# A nanobody against BlaI, mutation by mutation

The target is BlaI, a transcriptional regulator from Actinomycetota. The site is a mostly helical surface with an adjoining loop, where small hydrophobic side chains lie beside an aspartate and a tryptophan.

Target sequence: MFGDLEQAVMDVLWASPTAMSVRDVQAALANDRELAYTTVMTVMDRLAKKGQVTRELDGRAWQYRPSRTWVQMVANEIVGILSNGTPEQARAVLEAVHERVG

The binder is a 126-residue nanobody that starts as: EVQLVESGGGLVQPGGSLRLSCAASGRTSSIFIMAWFRQAPGQEREFVAGIVVSVSYTLYADSVRGRFTNSRDNSKNTLYLQMNSLRAEDTAVYYCAAHVYRGNNYMDNESNYDYWGQGTLVTVSS

Here is the predicted structure of the unmutated complex.
Amino acid sequence: MFGDLEQAVMDVLWASPTAMSVRDVQAALANDRELAYTTVMTVMDRLAKKGQVTRELDGRAWQYRPSRTWVQMVANEIVGILSNGTPEQARAVLEAVHERVG
Amino acid sequence: EVQLVESGGGLVQPGGSLRLSCAASGRTSSIFIMAWFRQAPGQEREFVAGIVVSVSYTLYADSVRGRFTNSRDNSKNTLYLQMNSLRAEDTAVYYCAAHVYRGNNYMDNESNYDYWGQGTLVTVSS
Repeated sequence: MFGDLEQAVMDVLWASPTAMSVRDVQAALANDRELAYTTVMTVMDRLAKKGQVTRELDGRAWQYRPSRTWVQMVANEIVGILSNGTPEQARAVLEAVHERVG
Repeated sequence: EVQLVESGGGLVQPGGSLRLSCAASGRTSSIFIMAWFRQAPGQEREFVAGIVVSVSYTLYADSVRGRFTNSRDNSKNTLYLQMNSLRAEDTAVYYCAAHVYRGNNYMDNESNYDYWGQGTLVTVSS
């Protein structure tokens, strides 16, 4: 599952109707916590390397959105559902799913 | 199940202010997004403002940006809409809505919302 800051970034990106730059995400999180630009950038880069987000260059800034591959879209839906429980509950569900998907 | 109850509507003069409340009850820990929509007579329901509960990220419709402020009291599971500089075109029934579960669910898309309140009428008239 995501770390605390990764989850916060994904929550913003999942809810946004448009792609967002690092600065846009930084601004979106500012009401809850003050984060350095480079901290947000590092987390967004990590999410991109994990395949959780994609990015496109628009003018002078990278614009990020949740990944739209079929696998990633379905995985994001599942993660959303599991985020309503504890990490232990999520792990147990995933184990149960794995046992059924043989 | 989530239940939503709006309050705070009424009659107000142009330029005036109102504060709407939406009290959430039931399985409120599952709420991902709360939002306000409004519907004027003869119009389609439209997005006004939304908030991502976990991080307080707020999105506003262009027509209300700068005049309306969305906020939430986590301890009371209550969403507020502070409406300032009200105009006649703000007259509408205002609905609170909630979307549960994380995922690719855009804040301004009405079809994503699972739970709706009954609405509260705001009338802006001289």

All structures here, and all judgments of whether a mutation strengthens, weakens or preserves binding, are computed rather than measured. Numbering is sequential along each chain and follows no antibody scheme.

In the starting model, the binder's CDR2 lays V55 against target A8 and L29, Y57 against V12 and A28, and L59 against P17, while S54 hydrogen-bonds to target D11. From CDR1, F32 rests on target D11 and W14. CDR3 runs along the target from W14 to P17, and its R102 forms a salt bridge with D11. Each mutant is made from the working design, the best so far, and compared with it.

## CDR2 and CDR3 around the target's helix end

For this binder, Y57->W is predicted to be binding-neutral. The tryptophan keeps the CDR2 tyrosine's contacts with target V12 and A28 and extends to S16 and M20, while binder Y106 loses its contact with S16. There seems to be room for a larger ring but no net benefit from it, so tyrosine stays.

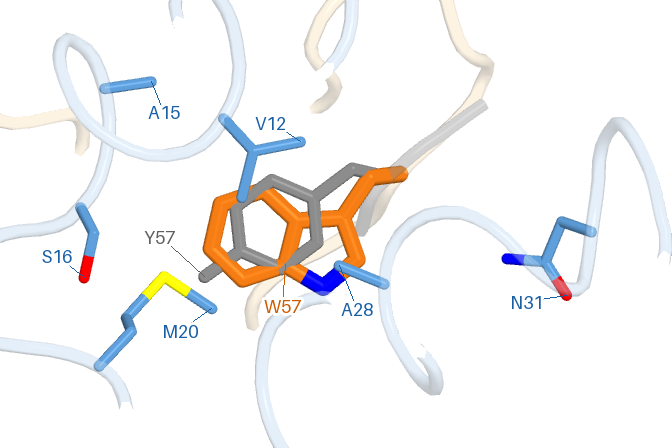
Binder Y57->W among target V12, A15, S16, M20, A28 and N31, with the old side chain gray, the new one orange and the target's residues blue. These views use one predicted model apiece and draw its polar contacts as dashes; the discussion ignores those that don't recur across predictions.

With Y57->V, the binder's predicted affinity for the target falls steeply. The mutant cannot be placed reliably on the target, so there are no new contacts to read. Valine is hydrophobic too, but it is probably too short to reach target V12 and A28 as the ring does.

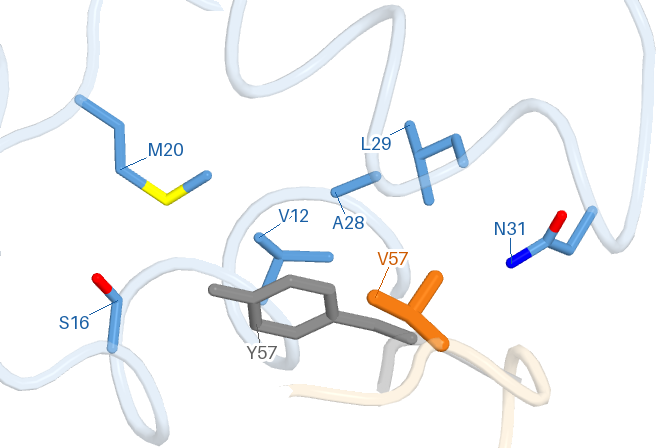
Binder Y57->V laid onto the earlier design's pose, near target V12, M20 and A28.

F32->K, Y57->N, N104->I and Y106->F together: predicted binding is far down on the working design. No convincing complex emerges. The set removes the rings that lie on target D11 and W14 and on V12 and A28, and it alters two CDR3 residues, one grazing W14 and the other resting on S16 and P17. Losing binder Y57 could be enough, but the effects cannot be separated.

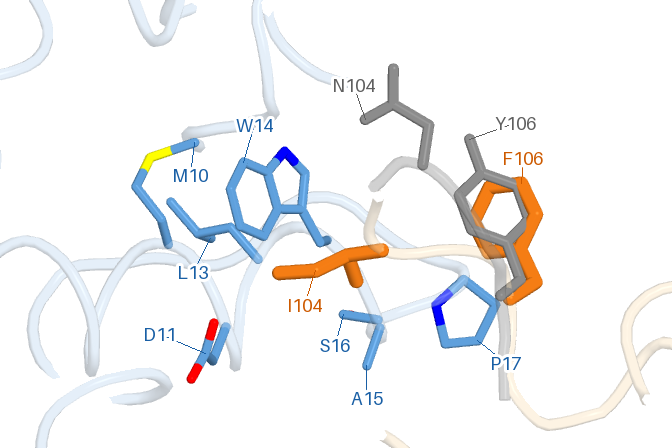
Binder Y106->F and N104->I laid onto the earlier design's pose, with target residues including W14, A15, S16 and P17.

In CDR3, Y106->V is predicted to help binding. Valine sits against target S16 and P17 just as tyrosine does, so the contacts alone do not explain the gain. A compact, beta-branched side chain may fit this turn more easily, or may steady the binder's own loop. V106 is carried forward.

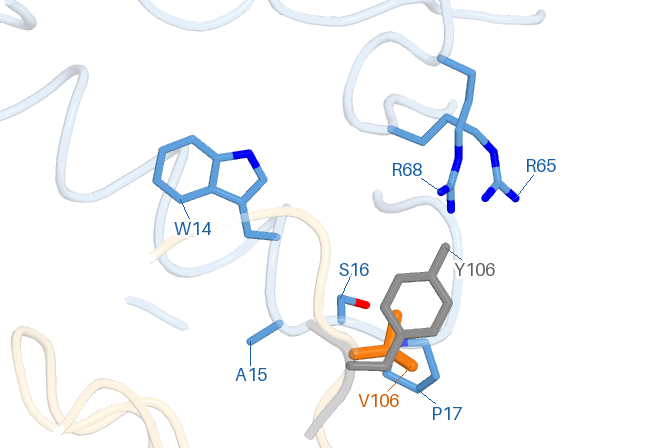
Binder Y106->V with target W14, A15, S16, P17, R65 and R68.

## Around target W14

When the binder takes F32->W, its computed affinity falls. The larger CDR1 ring keeps target D11 and W14 and adds A15. Elsewhere, binder R102 leaves target Q7 for W70, and binder S56 gains a backbone hydrogen bond to target N31. The added contacts bring no benefit, perhaps because the neighbours must shift to accommodate the indole, and F32 stays.

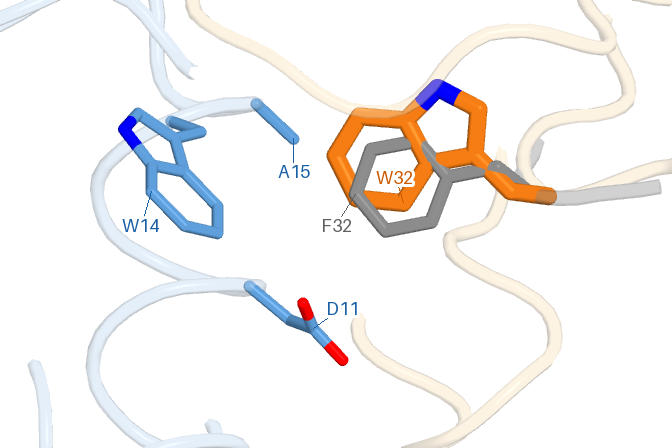
Binder F32->W beside target D11, W14 and A15.

N105->G on the binder: predicted binding is level with the working design. The asparagine's backbone hydrogen-bonds to that of target W14, whereas glycine only brushes W14 and A15. New contacts may compensate, since binder F32 reaches target A15, binder Y57 reaches S16, and binder S56 hydrogen-bonds to D32. The working design is unchanged.

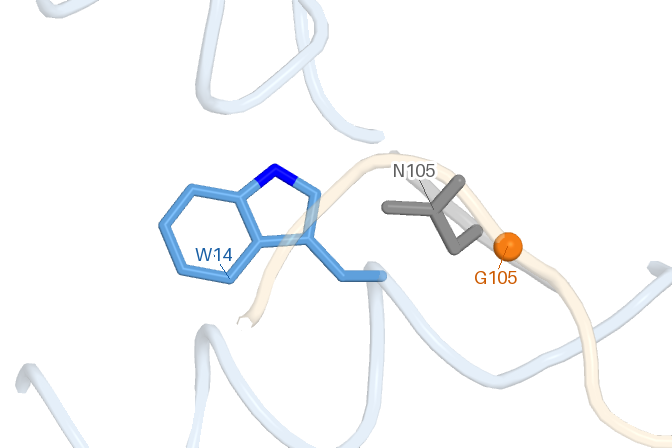
Binder N105->G next to target W14.

## The patch from target V12 to P17

For this binder, Y57->D is predicted to hinder binding severely. The tyrosine covers target V12 and A28, and with aspartate the model finds no dependable binding mode. A short carboxylate would lose that packing and be costly to strip of water beside nonpolar side chains, which fits the poor result with valine and the tolerance of tryptophan.

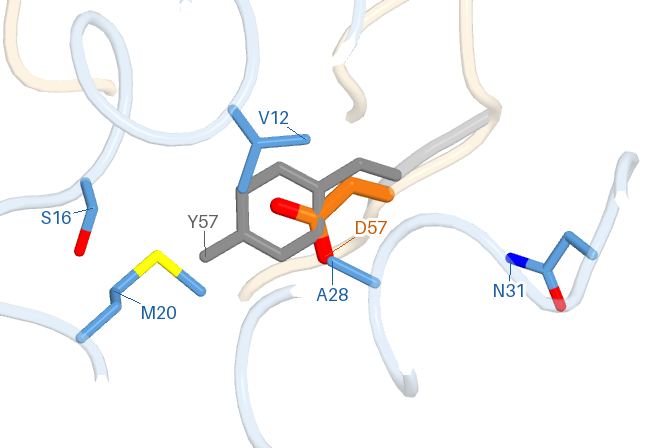
Binder Y57->D with target V12, S16, M20, A28 and N31.

With D108->W in CDR3, modelled affinity drops sharply. The aspartate lies against target P17, and the mutant has no well-defined position on the target. Aromatic rings often stack well on proline, but this one may lack room, or the aspartate may be needed to shape CDR3.

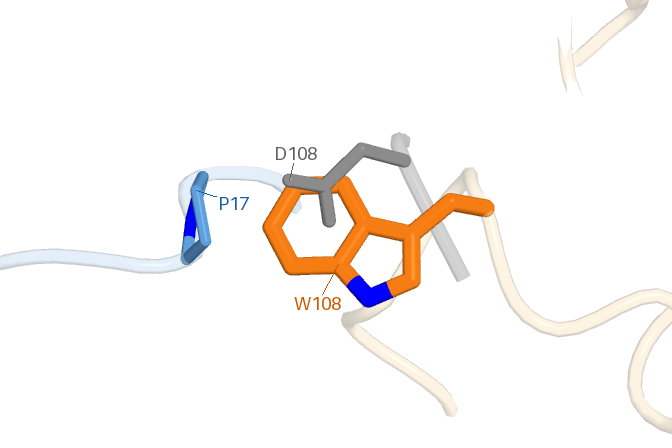
Binder D108->W beside target P17.

I33->W in CDR1: expected binding is far below that of the working design. Isoleucine rests on target A15, while the tryptophan mutant gives no trustworthy complex. An alanine lets the binder come very close to the helix, and an indole at this spot plausibly holds the two surfaces apart.

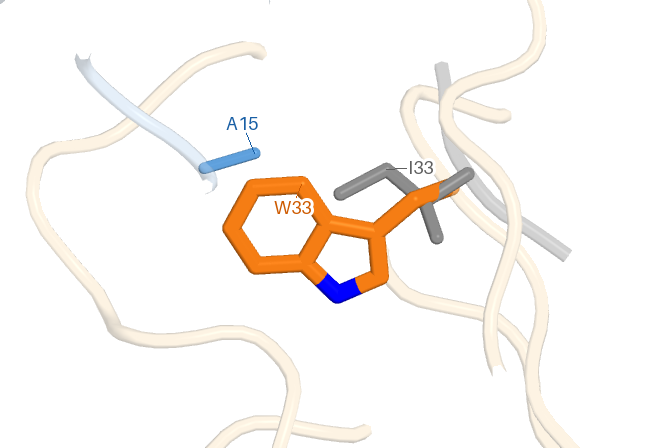
Binder I33->W beside target A15.

## Across the CDR loops

Together, S30->P, S56->I, Y57->E and G103->A are predicted to hinder binding greatly. Beforehand, binder S30 has no stable contact, and S56 and G103 only skim target N31 and W14, respectively. The mutant's placement is uncertain. Glutamate facing target V12 and A28 is the natural suspect, given the result with aspartate, although the other mutations could also distort the loops.

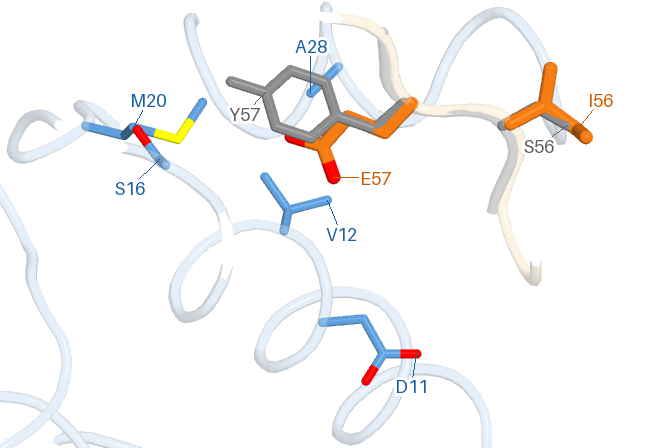
Binder Y57->E and S56->I laid onto the earlier design's pose, with target D11, V12, S16, M20 and A28.

When the binder takes V55->Y, G103->D, N104->S and N105->R, its predicted affinity falls a long way. No reliable pose remains to inspect. The valine fits against target A8 and L29, where tyrosine may be too large. The other three mutations rewrite the CDR3 stretch beside target W14, adding charges and removing a flexible glycine, so either loop could be responsible.

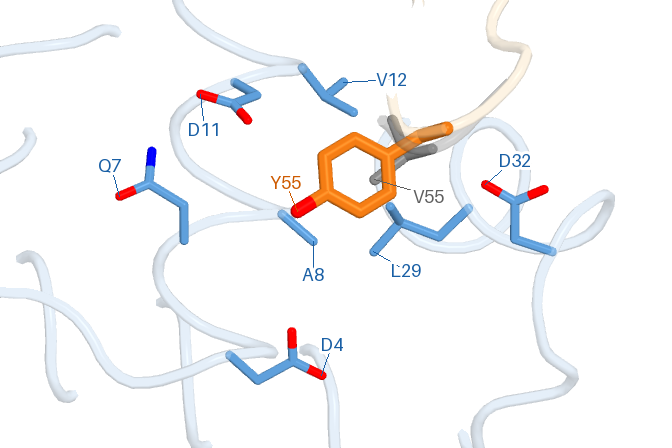
Binder V55->Y among target residues including A8, D11, V12 and L29.

S30->Q, S54->A, Y101->T and M107->Y on the binder: computed binding is far down, and the model settles on no clear complex. Binder S30 and Y101 have no persistent contacts in the working design, which points tentatively to the other two. Alanine lacks the hydroxyl with which S54 can bond to target D11. Tyrosine may crowd target A15, where M107 both packs and makes a hydrogen bond between backbones. None of these sets is kept.

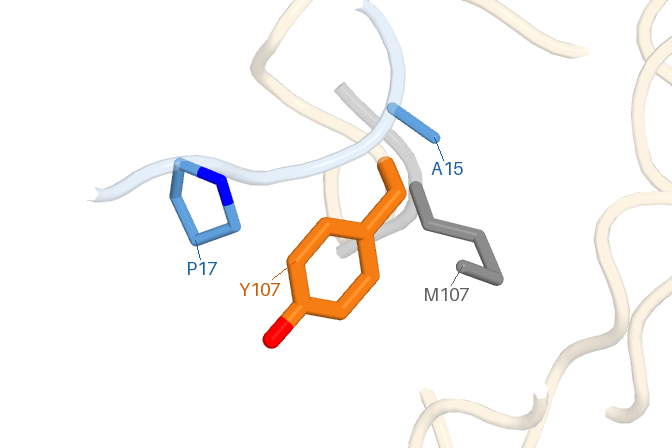
Binder M107->Y with target A15 and P17.

## The CDR1 edge

For this binder, S30->G is expected to be binding-neutral. Neither serine nor glycine makes lasting contact with the target, so this side chain probably contributes little to the interface. Serine stays.

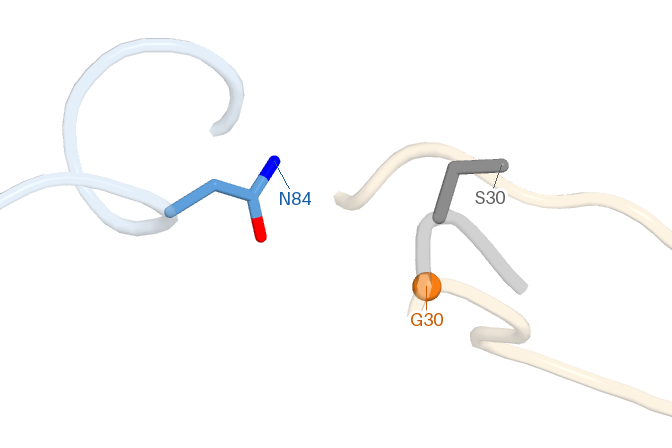
Binder S30->G with target N84.

With F32->R, predicted affinity holds steady. Arginine gives up the ring's packing on target D11 and W14 and finds no regular partner. Binder R102 also loses target Q7 and D11, salt bridge included, and moves onto W70. Meanwhile, binder N105 settles against target W14, and binder S56 gains a backbone hydrogen bond to N31. The mutant is not kept, but it suggests that other contacts can stand in for both the ring and the salt bridge.

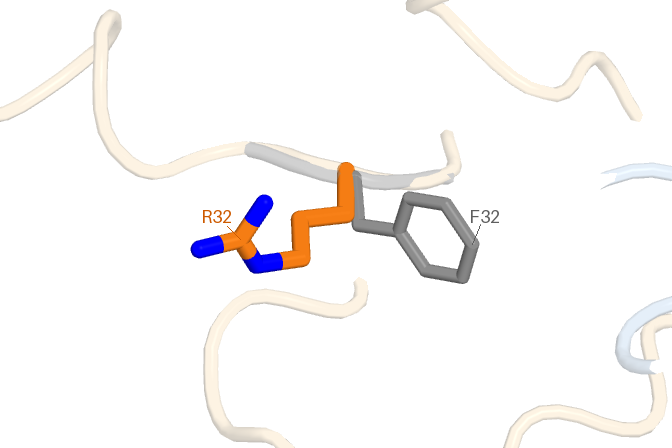
Binder F32->R, with the old binder laid onto the new pose and no target residue close enough to draw.

## Facing target N31 and D11

T58->I in CDR2: predicted binding is up on the working design. Threonine has no consistent target contact, and isoleucine only grazes target N31. Its neighbours do gain, with binder S56 making a backbone hydrogen bond to N31 and binder Y57 extending to target S16. Isoleucine keeps the beta branch and is more hydrophobic, so it may act indirectly by settling this part of CDR2. I58 joins V106 in the working design.

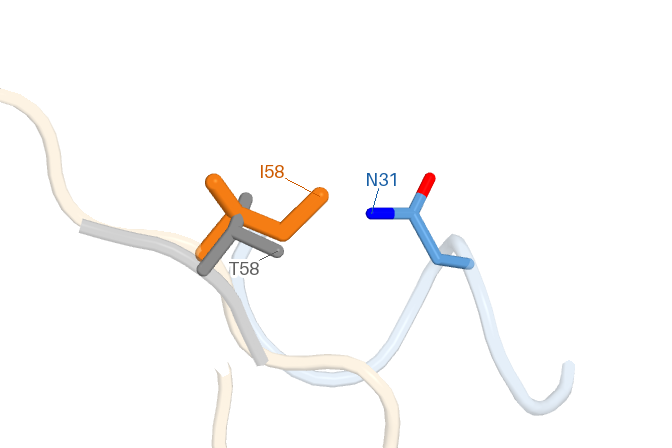
Binder T58->I near target N31.

On this background, F32->W is predicted to hinder binding. Phenylalanine here packs on target D11, tryptophan adds A15, and binder S56 comes to rest against target N31. As before, the extra contacts do not explain the loss, and the mutant is set aside.

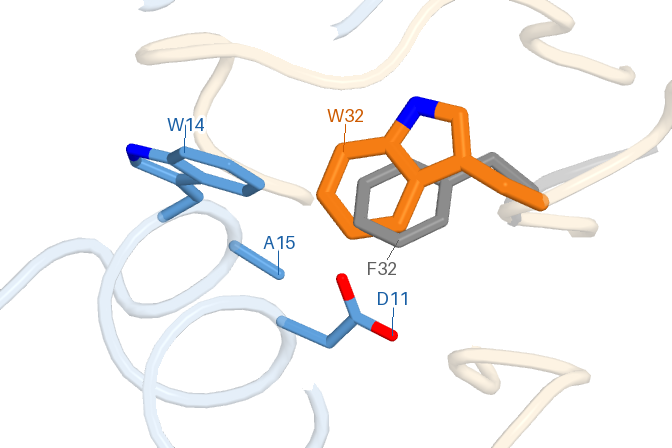
Binder F32->W with target D11, W14 and A15.

When the binder takes F32->W, V55->T, Y57->N and G103->S, its modelled affinity falls steeply, and its position on the target becomes uncertain. Threonine puts a hydroxyl where valine meets target A8 and L29, and asparagine replaces the ring covering target V12, S16 and A28. Making this part of CDR2 polar is a likely cause, though the mutations beside target D11 and W14 may contribute.

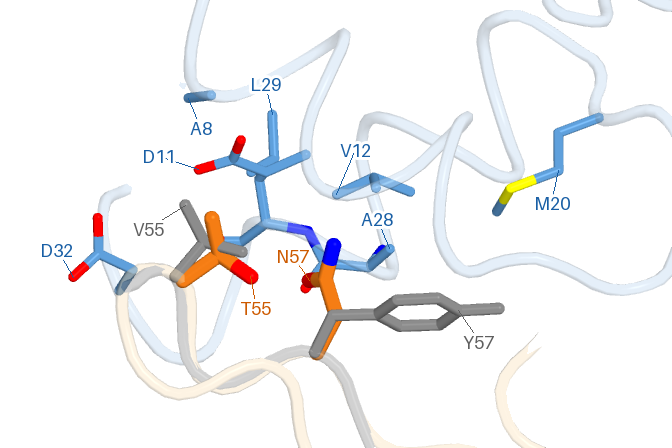
Binder Y57->N and V55->T laid onto the earlier design's pose, near target A8, V12, A28 and L29.

V52->R in CDR2: predicted binding is far below that of the working design. Valine makes only glancing contact with target D11 and A15, and the mutant yields no credible pose. Arginine could in principle pair with D11, but it probably lacks the space to do so. A light contact does not necessarily mean there is room to grow.

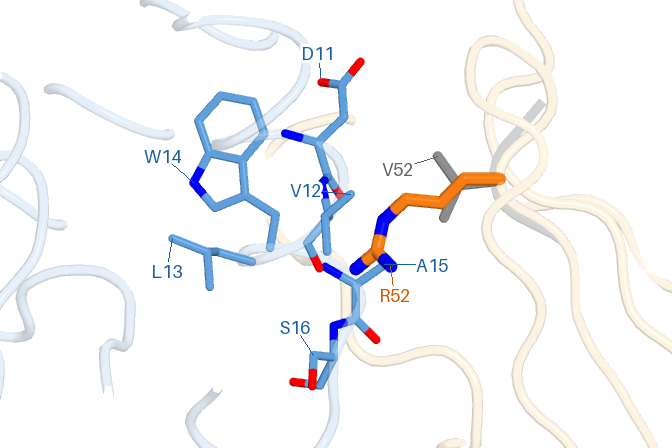
Binder V52->R laid onto the earlier design's pose, beside target D11 through S16.

Together, F32->W, S54->T, N105->G and D114->Q are predicted to help binding. W32 covers target W14 and A15 as well as D11, and T54 preserves the serine's hydrogen bond to D11. G105 only brushes target W14 and A15, as the asparagine does by this stage, and position 114 has no stable contact before or after. Elsewhere, binder V55 gains packing on target D11, binder N104 on W70, and binder V106 on A15.

No single mutation can take the credit. Alone, F32->W is unfavorable on two backgrounds and N105->G is neutral on an earlier one, while the other two are never tested singly. Threonine's methyl group or a more flexible CDR3 may let the indole fit, or the set may succeed despite it. All four are kept.

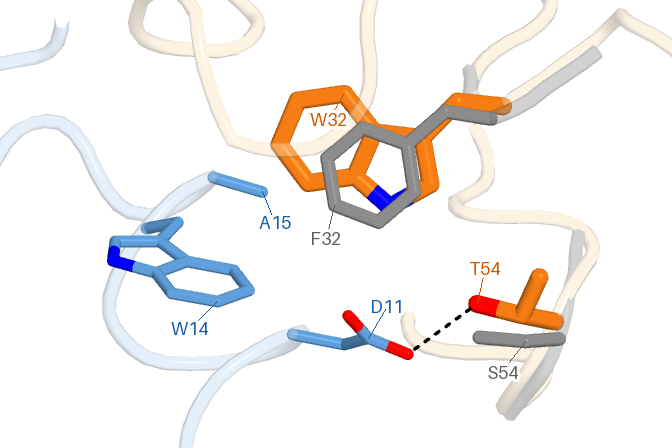
Binder F32->W and S54->T with target D11, W14 and A15.

## The whole interface

The best design carries F32->W, S54->T, T58->I, N105->G, Y106->V and D114->Q. It is predicted to bind far better than the starting nanobody, and its interface is modelled with confidence.

Final sequence: EVQLVESGGGLVQPGGSLRLSCAASGRTSSIWIMAWFRQAPGQEREFVAGIVVTVSYILYADSVRGRFTNSRDNSKNTLYLQMNSLRAEDTAVYYCAAHVYRGNGVMDNESNYQYWGQGTLVTVSS

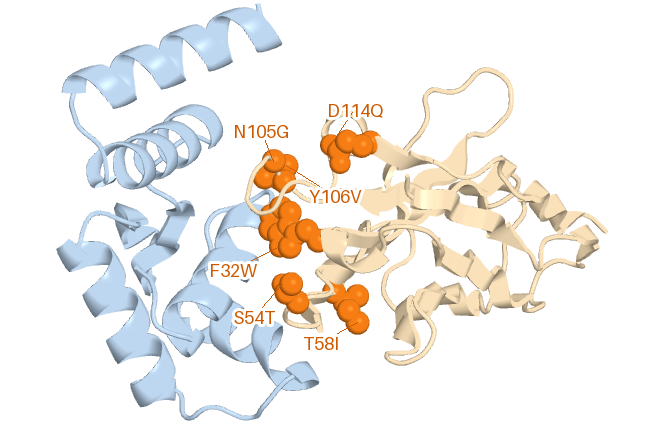
The final complex, with the target pale blue, the binder pale orange and the side chains that differ from the start as orange spheres.

The predictions favor a binder whose CDR2 covers the target's nonpolar helical surface. That means an aromatic ring at position 57, tyrosine or tryptophan, over target V12 and A28, and a compact hydrophobic residue at 55 against A8 and L29. A small hydroxyl side chain at 54 bonds to target D11 in every working design, although positions 54 and 55 are only changed alongside others. Isoleucine is preferred to threonine at 58, apparently as support for its neighbours.

Along target A15 to P17, the predictions favor a close fit, with valine at binder 106, M107 bonded backbone to backbone with A15, and L59 and D108 against P17. Binder R102 pairs with target D11 in the final model, though that bridge appears replaceable. Tryptophan at binder 32 is favored only as part of the combination that brings it in.

The changes to avoid are short or charged side chains at binder 57, tryptophan at 33 or 108, and arginine at 52. On this surface, a larger side chain or an added contact is not in itself a sign of better predicted binding.